Scientist: The target is the ribosomal silencing factor RsfS from Candidatus Kinetoplastibacterium: MCIDKLQQNIIEILEDLKSQDIVILDTKSNTILFDKMIITTSSSNRHGRAIATNLYKTKNKLNKSIKIEGVENGDWIIVDLEDIVVHIMQKDYRDLYDLESLWNK

The starting binder is a nanobody: QVQLVESGGALVQPGGSLRLSCAASGFTLDDIVVRWYRQAPGKEREWVAGMLTISLLISYEDSVKGRFTISRDDARNTVYLQMNSLKPEDTAVYYCNVVKDEPYWGQGTQVTVSS

Modelled complex:
Amino acid sequence: MCIDKLQQNIIEILEDLKSQDIVILDTKSNTILFDKMIITTSSSNRHGRAIATNLYKTKNKLNKSIKIEGVENGDWIIVDLEDIVVHIMQKDYRDLYDLESLWNK
Amino acid sequence: QVQLVESGGALVQPGGSLRLSCAASGFTLDDIVVRWYRQAPGKEREWVAGMLTISLLISYEDSVKGRFTISRDDARNTVYLQMNSLKPEDTAVYYCNVVKDEPYWGQGTQVTVSS
Repeated sequence: MCIDKLQQNIIEILEDLKSQDIVILDTKSNTILFDKMIITTSSSNRHGRAIATNLYKTKNKLNKSIKIEGVENGDWIIVDLEDIVVHIMQKDYRDLYDLESLWNK
Repeated sequence: QVQLVESGGALVQPGGSLRLSCAASGFTLDDIVVRWYRQAPGKEREWVAGMLTISLLISYEDSVKGRFTISRDDARNTVYLQMNSLKPEDTAVYYCNVVKDEPYWGQGTQVTVSS
């Protein structure tokens, strides 16, 4: 599956589950580990976990190894889909860590 | 108690190298965002480099890309900024910022590049 189709499938899931403020960043020049980063806002720990669970359930369809971190807390969940890494963050955590400014001057 | 201590600032000639350190105590470097900033005399503080440690996502300001390298040493609980091919315009006080549930700042370390 090409990275654009993977991205489209991820975005569809995020939108279907009503996550907010989806941002897509090209990270090819910043790391060798993945090509894109997607950041989205969850409304609660439970909402964030539901998004992560739904991404995980699609692993066979996406033909990807999926790793999830941060599920216990739920404030900041990281879903590693090899070529794309998804950050699911509650608003307070997203504002505090400000990952977008790592390459947005 | 949580502390960040920067070190490694010095006077160097153009073309020289320095390694800045940002040593953390009171927390581990897991799941943090580290940023280096610098402030030259009479100028606004500017972002230099950043790292998200959990995924090893690293980014640099354009003028330092290829010359500066951010890294970490978990055994020493320290983040580094390796600065190569230093230029007079790199002269500034360099600050380390770490976010782990709260933002933390060091006091800064002076880098001077002059012949």

Where does it sit?

Colleague: Its CDR2 lies along the target's loop from Asn30 to Phe34 and reaches strand residues Glu69, Trp76 and Ile78. CDR1 and CDR3 meet a largely helical stretch from Tyr93 to Trp103. All structures and binding effects here are computed predictions, not laboratory measurements. Numbering runs sequentially along each chain, without an antibody scheme, and each variant is compared with the baseline, the best design so far.

Scientist: Take Ile58Asn with Pro103Tyr. Ile58 in CDR2 hydrogen-bonds through its backbone to the target's Asn30, and Pro103 in CDR3 grazes the target's Leu96.

Colleague: Predicted affinity is about the same, so neither change is kept. Tyr103 rests against Leu96, but Asn58 loses the hydrogen bonds. These effects may cancel, or both may be minor.

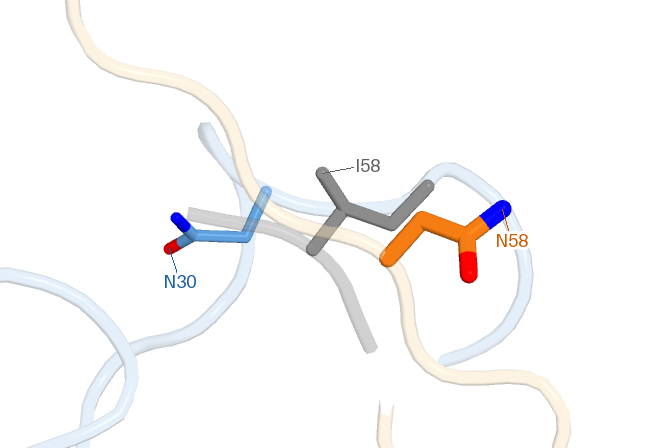
Ile58Asn beside the target's Asn30, with the old side chain gray, the new one orange and target residues blue. Dashes in these pictures mark polar contacts in a single prediction; the text goes by what most predictions agree on, which may be fewer bonds.

Scientist: What about Ser59Glu? This CDR2 serine hydrogen-bonds to the backbone of the target's Leu102 and lies against Leu102 and Trp103.

Colleague: That is a predicted loss, with no reliable placement of the binder. Glutamate is longer and cannot donate the hydroxyl's hydrogen bond, which may explain it.

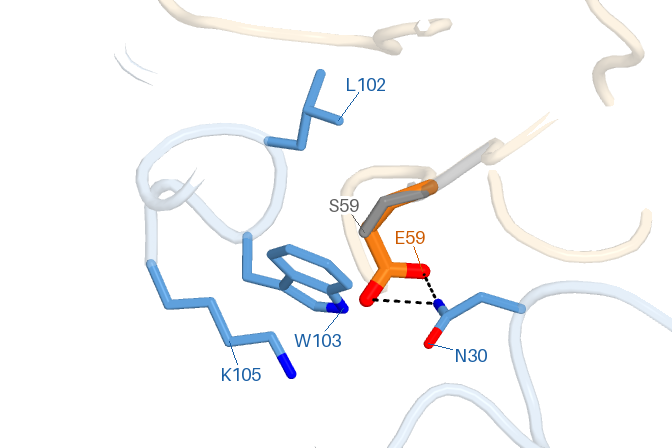
Ser59Glu with the target's Asn30, Leu102, Trp103 and Lys105.

Scientist: And Ser59Trp, at the same spot against Leu102 and Trp103?

Colleague: It is predicted to impair binding, and the docking is again uncertain. Since a charged and an aromatic replacement both fail, the position probably needs something small, perhaps the hydroxyl itself.

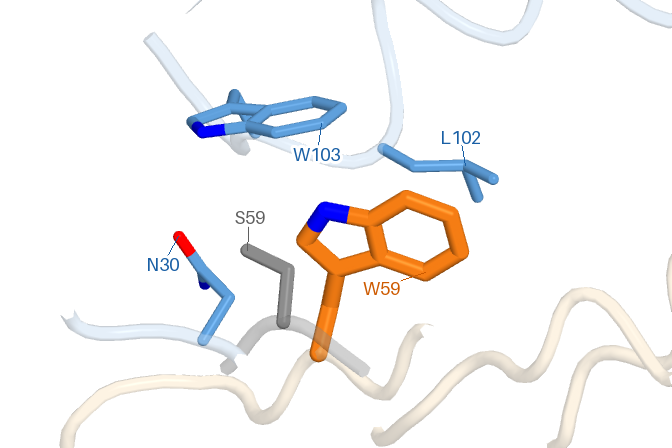
Ser59Trp with the target's Asn30, Leu102 and Trp103.

Scientist: In CDR1, consider Asp31Trp with Arg35Ile. Asp31 sits near the target's similarly charged Glu69. Arg35 hydrogen-bonds to the target's Ser101 and the backbone of Tyr97 and Asp98.

Colleague: Predicted affinity falls, and no trustworthy complex emerges. Isoleucine cannot replace arginine's hydrogen bonds, but the bulky tryptophan could also be responsible.

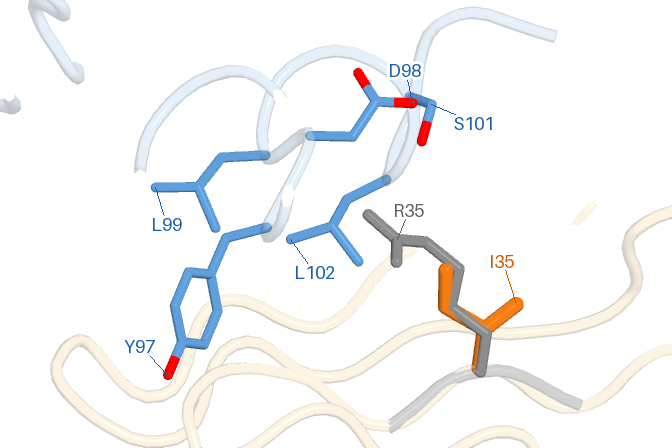
Arg35Ile overlaid on the baseline pose, with the target's Tyr97, Asp98, Leu99, Ser101 and Leu102.

Scientist: How does Gly50Pro with Leu56Ile fare in CDR2? Gly50 skims the target's Leu102. Leu56 rests on the target's Leu33, and its backbone hydrogen-bonds to Thr31.

Colleague: The pair gives a predicted loss and an unresolved binding position. Proline restricts the backbone and could distort the start of CDR2, though this variant cannot separate the changes.

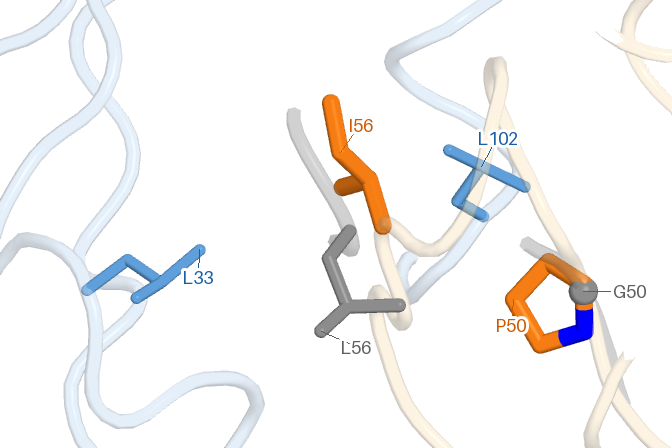
Leu56Ile and Gly50Pro overlaid on the baseline pose, with the target's Leu33 and Leu102.

Scientist: What does Val33Trp do? That CDR1 valine sits against the target's Tyr97.

Colleague: It is predicted to impair binding, leaving the binder without a dependable position. The space beside Tyr97 may be too tight for an indole ring.

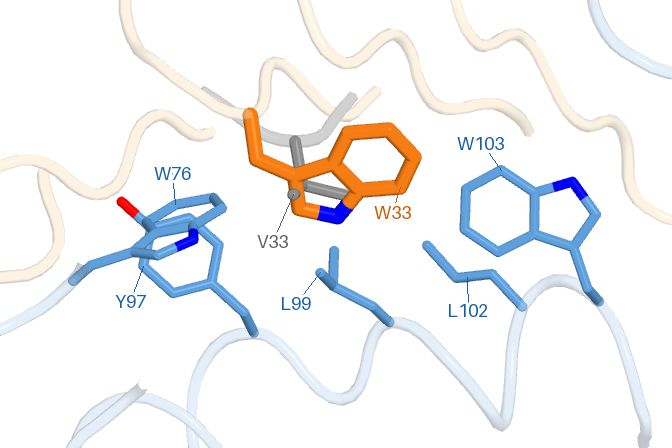
Val33Trp with the target's Trp76, Tyr97, Leu99, Leu102 and Trp103.

Scientist: And Leu56Ile alone, where leucine meets the target's Thr31 and Leu33?

Colleague: Predicted binding is essentially unchanged, so the baseline stays. Ile56 only brushes those residues, while the binder's Asp31 picks up contact with the target's Val71. This tolerance points to Gly50Pro as the likely problem in the earlier pair.

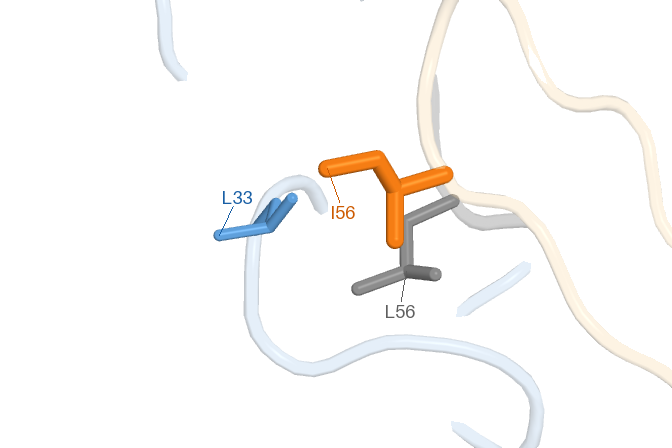
Leu56Ile beside the target's Leu33.

Scientist: Now take Ile32Val with Arg35Thr in CDR1. Ile32 makes only glancing contact with the target's Tyr97, while Arg35 bonds to Tyr97, Asp98 and Ser101.

Colleague: Predicted affinity falls, with no convincing arrangement of the complex. Threonine is polar but probably too short to reach arginine's partners. A contribution from Ile32Val cannot be excluded.

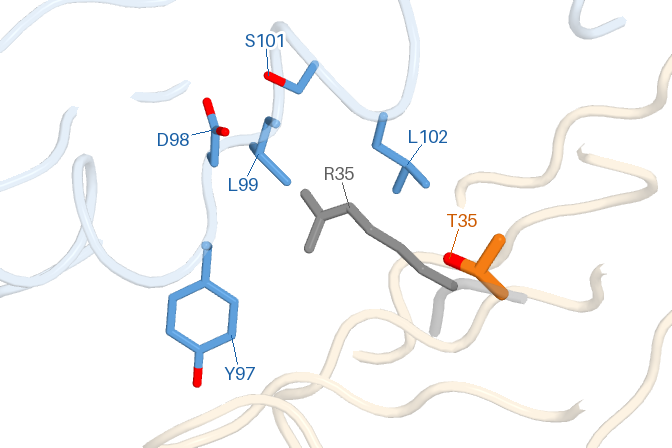
Arg35Thr with the target's Tyr97, Asp98, Leu99, Ser101 and Leu102.

Scientist: What happens with Arg35Glu alone, at the position bonded to those same residues?

Colleague: The result is a predicted loss, again without a settled placement. Arginine can donate hydrogen bonds to backbone carbonyls, whereas glutamate cannot, and it would bring negative charge near the target's Asp98. Losing that long donor plausibly hurts all three variants at this position.

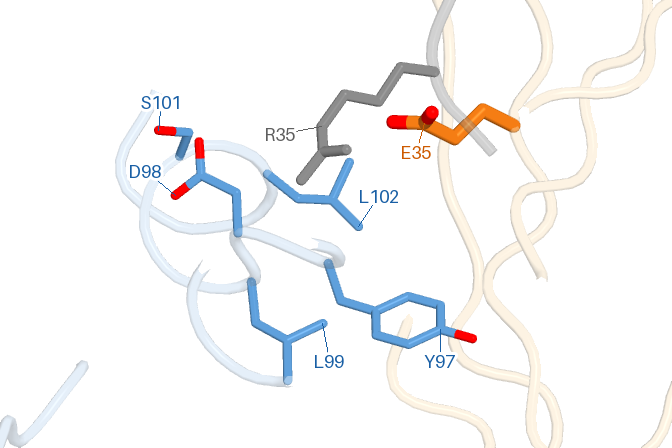
Arg35Glu with the target's Tyr97, Asp98, Leu99, Ser101 and Leu102.

Scientist: What about Ser55Leu in CDR2? The serine lies against the target's Phe34.

Colleague: It brings a predicted gain and becomes the baseline. Leu55 keeps the Phe34 contact and also reaches the target's Ile78, although the binder's Leu56 loses its backbone hydrogen bond to Thr31. A larger nonpolar side chain probably covers this hydrophobic patch better than serine does.

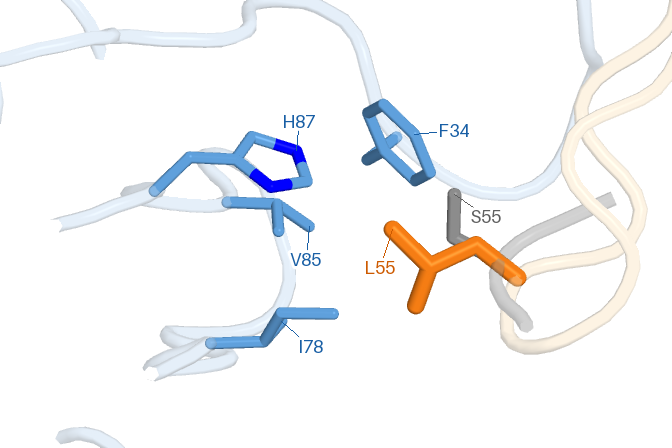
Ser55Leu with the target's Phe34, Ile78, Val85 and His87.

Scientist: On that background, how does Asp31Lys do? Asp31 now just grazes the target's Tyr97.

Colleague: Predicted affinity rises sharply, and the change joins Leu55 in the baseline. Lys31 lies along the target's Trp76 and hydrogen-bonds to its backbone. The binder's Leu55 gains contact with Val85 and Leu56 recovers its bond to Thr31, while framework Trp47 loses its packing against the target's Leu102. Lysine's reach probably helps, as may a positive charge in the neighbourhood of the target's Glu69.

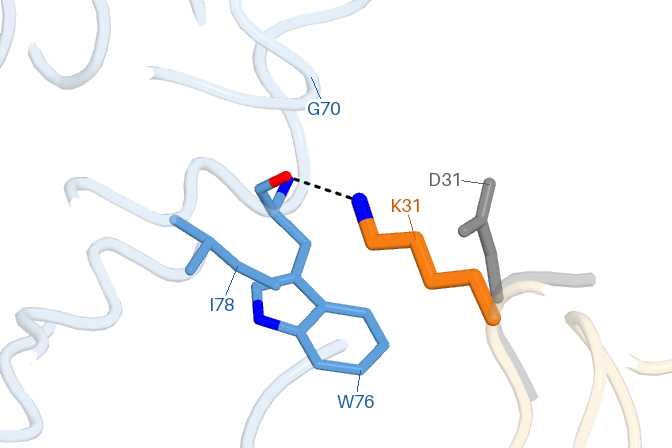
Asp31Lys with the target's Gly70, Trp76 and Ile78.

Scientist: And Leu52Phe? This CDR2 leucine nestles against the target's Trp76 and Leu99.

Colleague: That is a large predicted loss. Phe52 keeps both contacts and adds the target's Ile78 and His87, while the binder's Leu55 comes off Ile78. The contacts alone do not explain a drop this big. The rigid ring may crowd the site, so touching more residues need not mean fitting better.

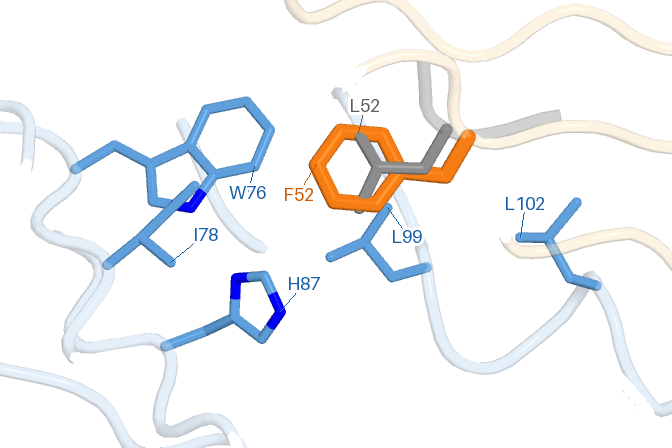
Leu52Phe with the target's Trp76, Ile78, His87, Leu99 and Leu102.

Scientist: What of Val33Phe, where valine rests on the target's Tyr97?

Colleague: It is predicted to impair binding severely, and no credible docked structure results. Together with the tryptophan variant, this suggests too little room for an aromatic ring.

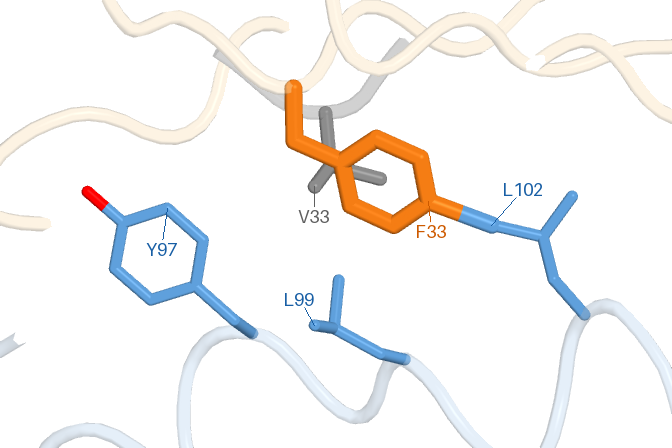
Val33Phe with the target's Tyr97, Leu99 and Leu102.

Scientist: Consider Leu57Val with Val99Thr. Leu57 in CDR2 contacts the target's Thr27, Asn30, Thr31, Phe34, Met37 and Trp103. Val99 in CDR3 lies on the target's Leu96 and Tyr97.

Colleague: Together they are predicted to improve binding, and both enter the baseline. Val57 retains only Thr31, Phe34 and Trp103, Thr99 keeps valine's partners, and the binder's Leu55 loses contact with Ile78. The contacts offer no clear explanation. A shorter residue at 57 might sit more comfortably, or a hydroxyl at 99 might suit a partly exposed spot, but neither change can be credited alone.

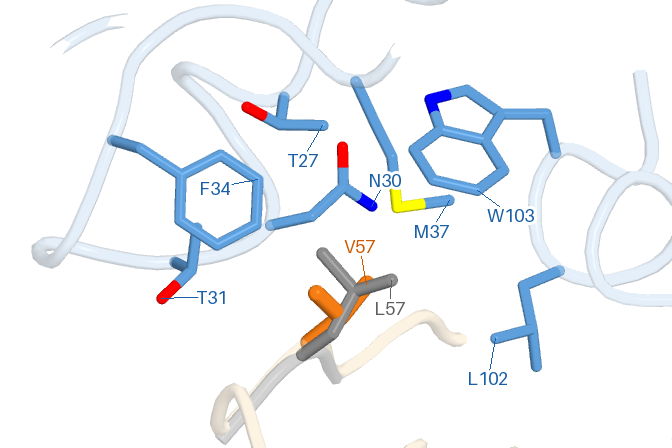
Leu57Val with the target's Thr27, Asn30, Thr31, Phe34, Met37, Leu102 and Trp103.

Scientist: How about Pro103Ser, where the binder's proline brushes the target's Leu96?

Colleague: Predicted affinity holds about level, and proline stays. Serine makes the same faint contact, suggesting that this position lies at the edge of the interface.

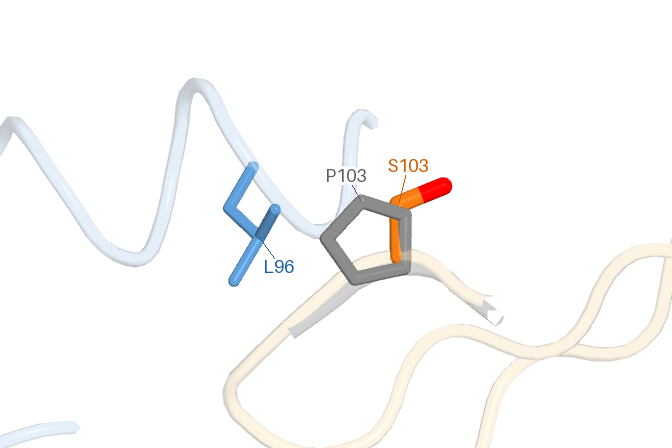
Pro103Ser beside the target's Leu96.

Scientist: And Ile58Lys, at the residue whose backbone bonds to the target's Asn30?

Colleague: There is no appreciable predicted difference, so isoleucine stays. Lys58 preserves the hydrogen bonds, as backbone interactions often survive a new side chain. The binder's Ser59 gains packing against Leu102, while its Lys65 sits near the target's Lys105, also positive. With the asparagine variant also neutral, the side chain at 58 seems to matter little.

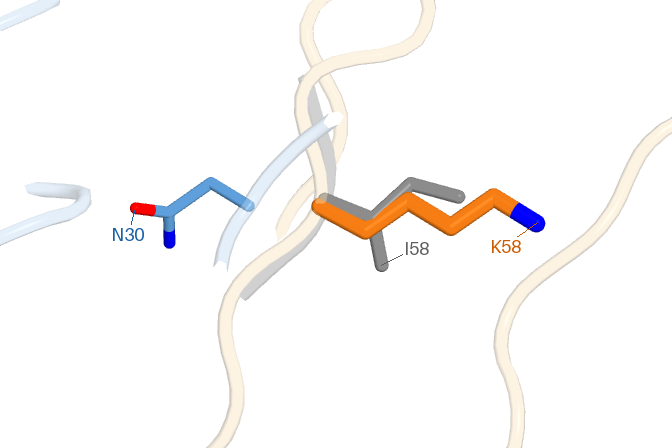
Ile58Lys beside the target's Asn30.

Scientist: Which design comes out best overall?

Colleague: The one carrying Asp31Lys, Ser55Leu, Leu57Val and Val99Thr: QVQLVESGGALVQPGGSLRLSCAASGFTLDKIVVRWYRQAPGKEREWVAGMLTILLVISYEDSVKGRFTISRDDARNTVYLQMNSLKPEDTAVYYCNVTKDEPYWGQGTQVTVSS

It shows a large predicted gain over the start, with a confidently modelled interface. In this complex Lys31 also forms a salt bridge with the target's Glu69.

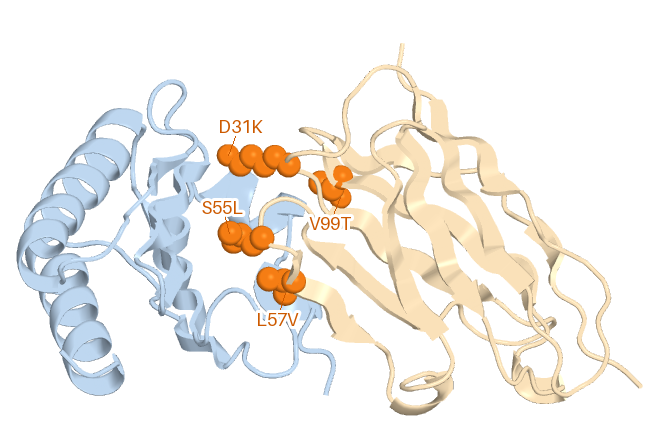
The whole final complex, with the target pale blue, the binder pale orange and side chains that differ from the start as orange spheres.

Scientist: So what does this target want from a binder?

Colleague: In CDR1, the predictions favor lysine at 31, reaching the target's Glu69 and Trp76, a compact valine at 33 against Tyr97, and arginine at 35, bonding to Tyr97, Asp98 and Ser101.

In CDR2 they favor aliphatic side chains: Leu52 against the target's Trp76 and Leu99, Ile54 against Glu69 and Ile78, and Leu55 against Phe34 and Val85. The binder's backbone at 55, 56 and 58 bonds to the target's Asn30 and Thr31, and a small Ser59 bonds to Leu102. Val57, against Phe34 and Trp103, and Thr99 in CDR3, against Leu96 and Tyr97, are supported only as a pair.

The binder's positions 58 and 103 appear tolerant, and 56 accepts isoleucine. The predictions argue against aromatic rings at 33 and 52, large side chains at 59, replacing Arg35 and, probably, proline at 50.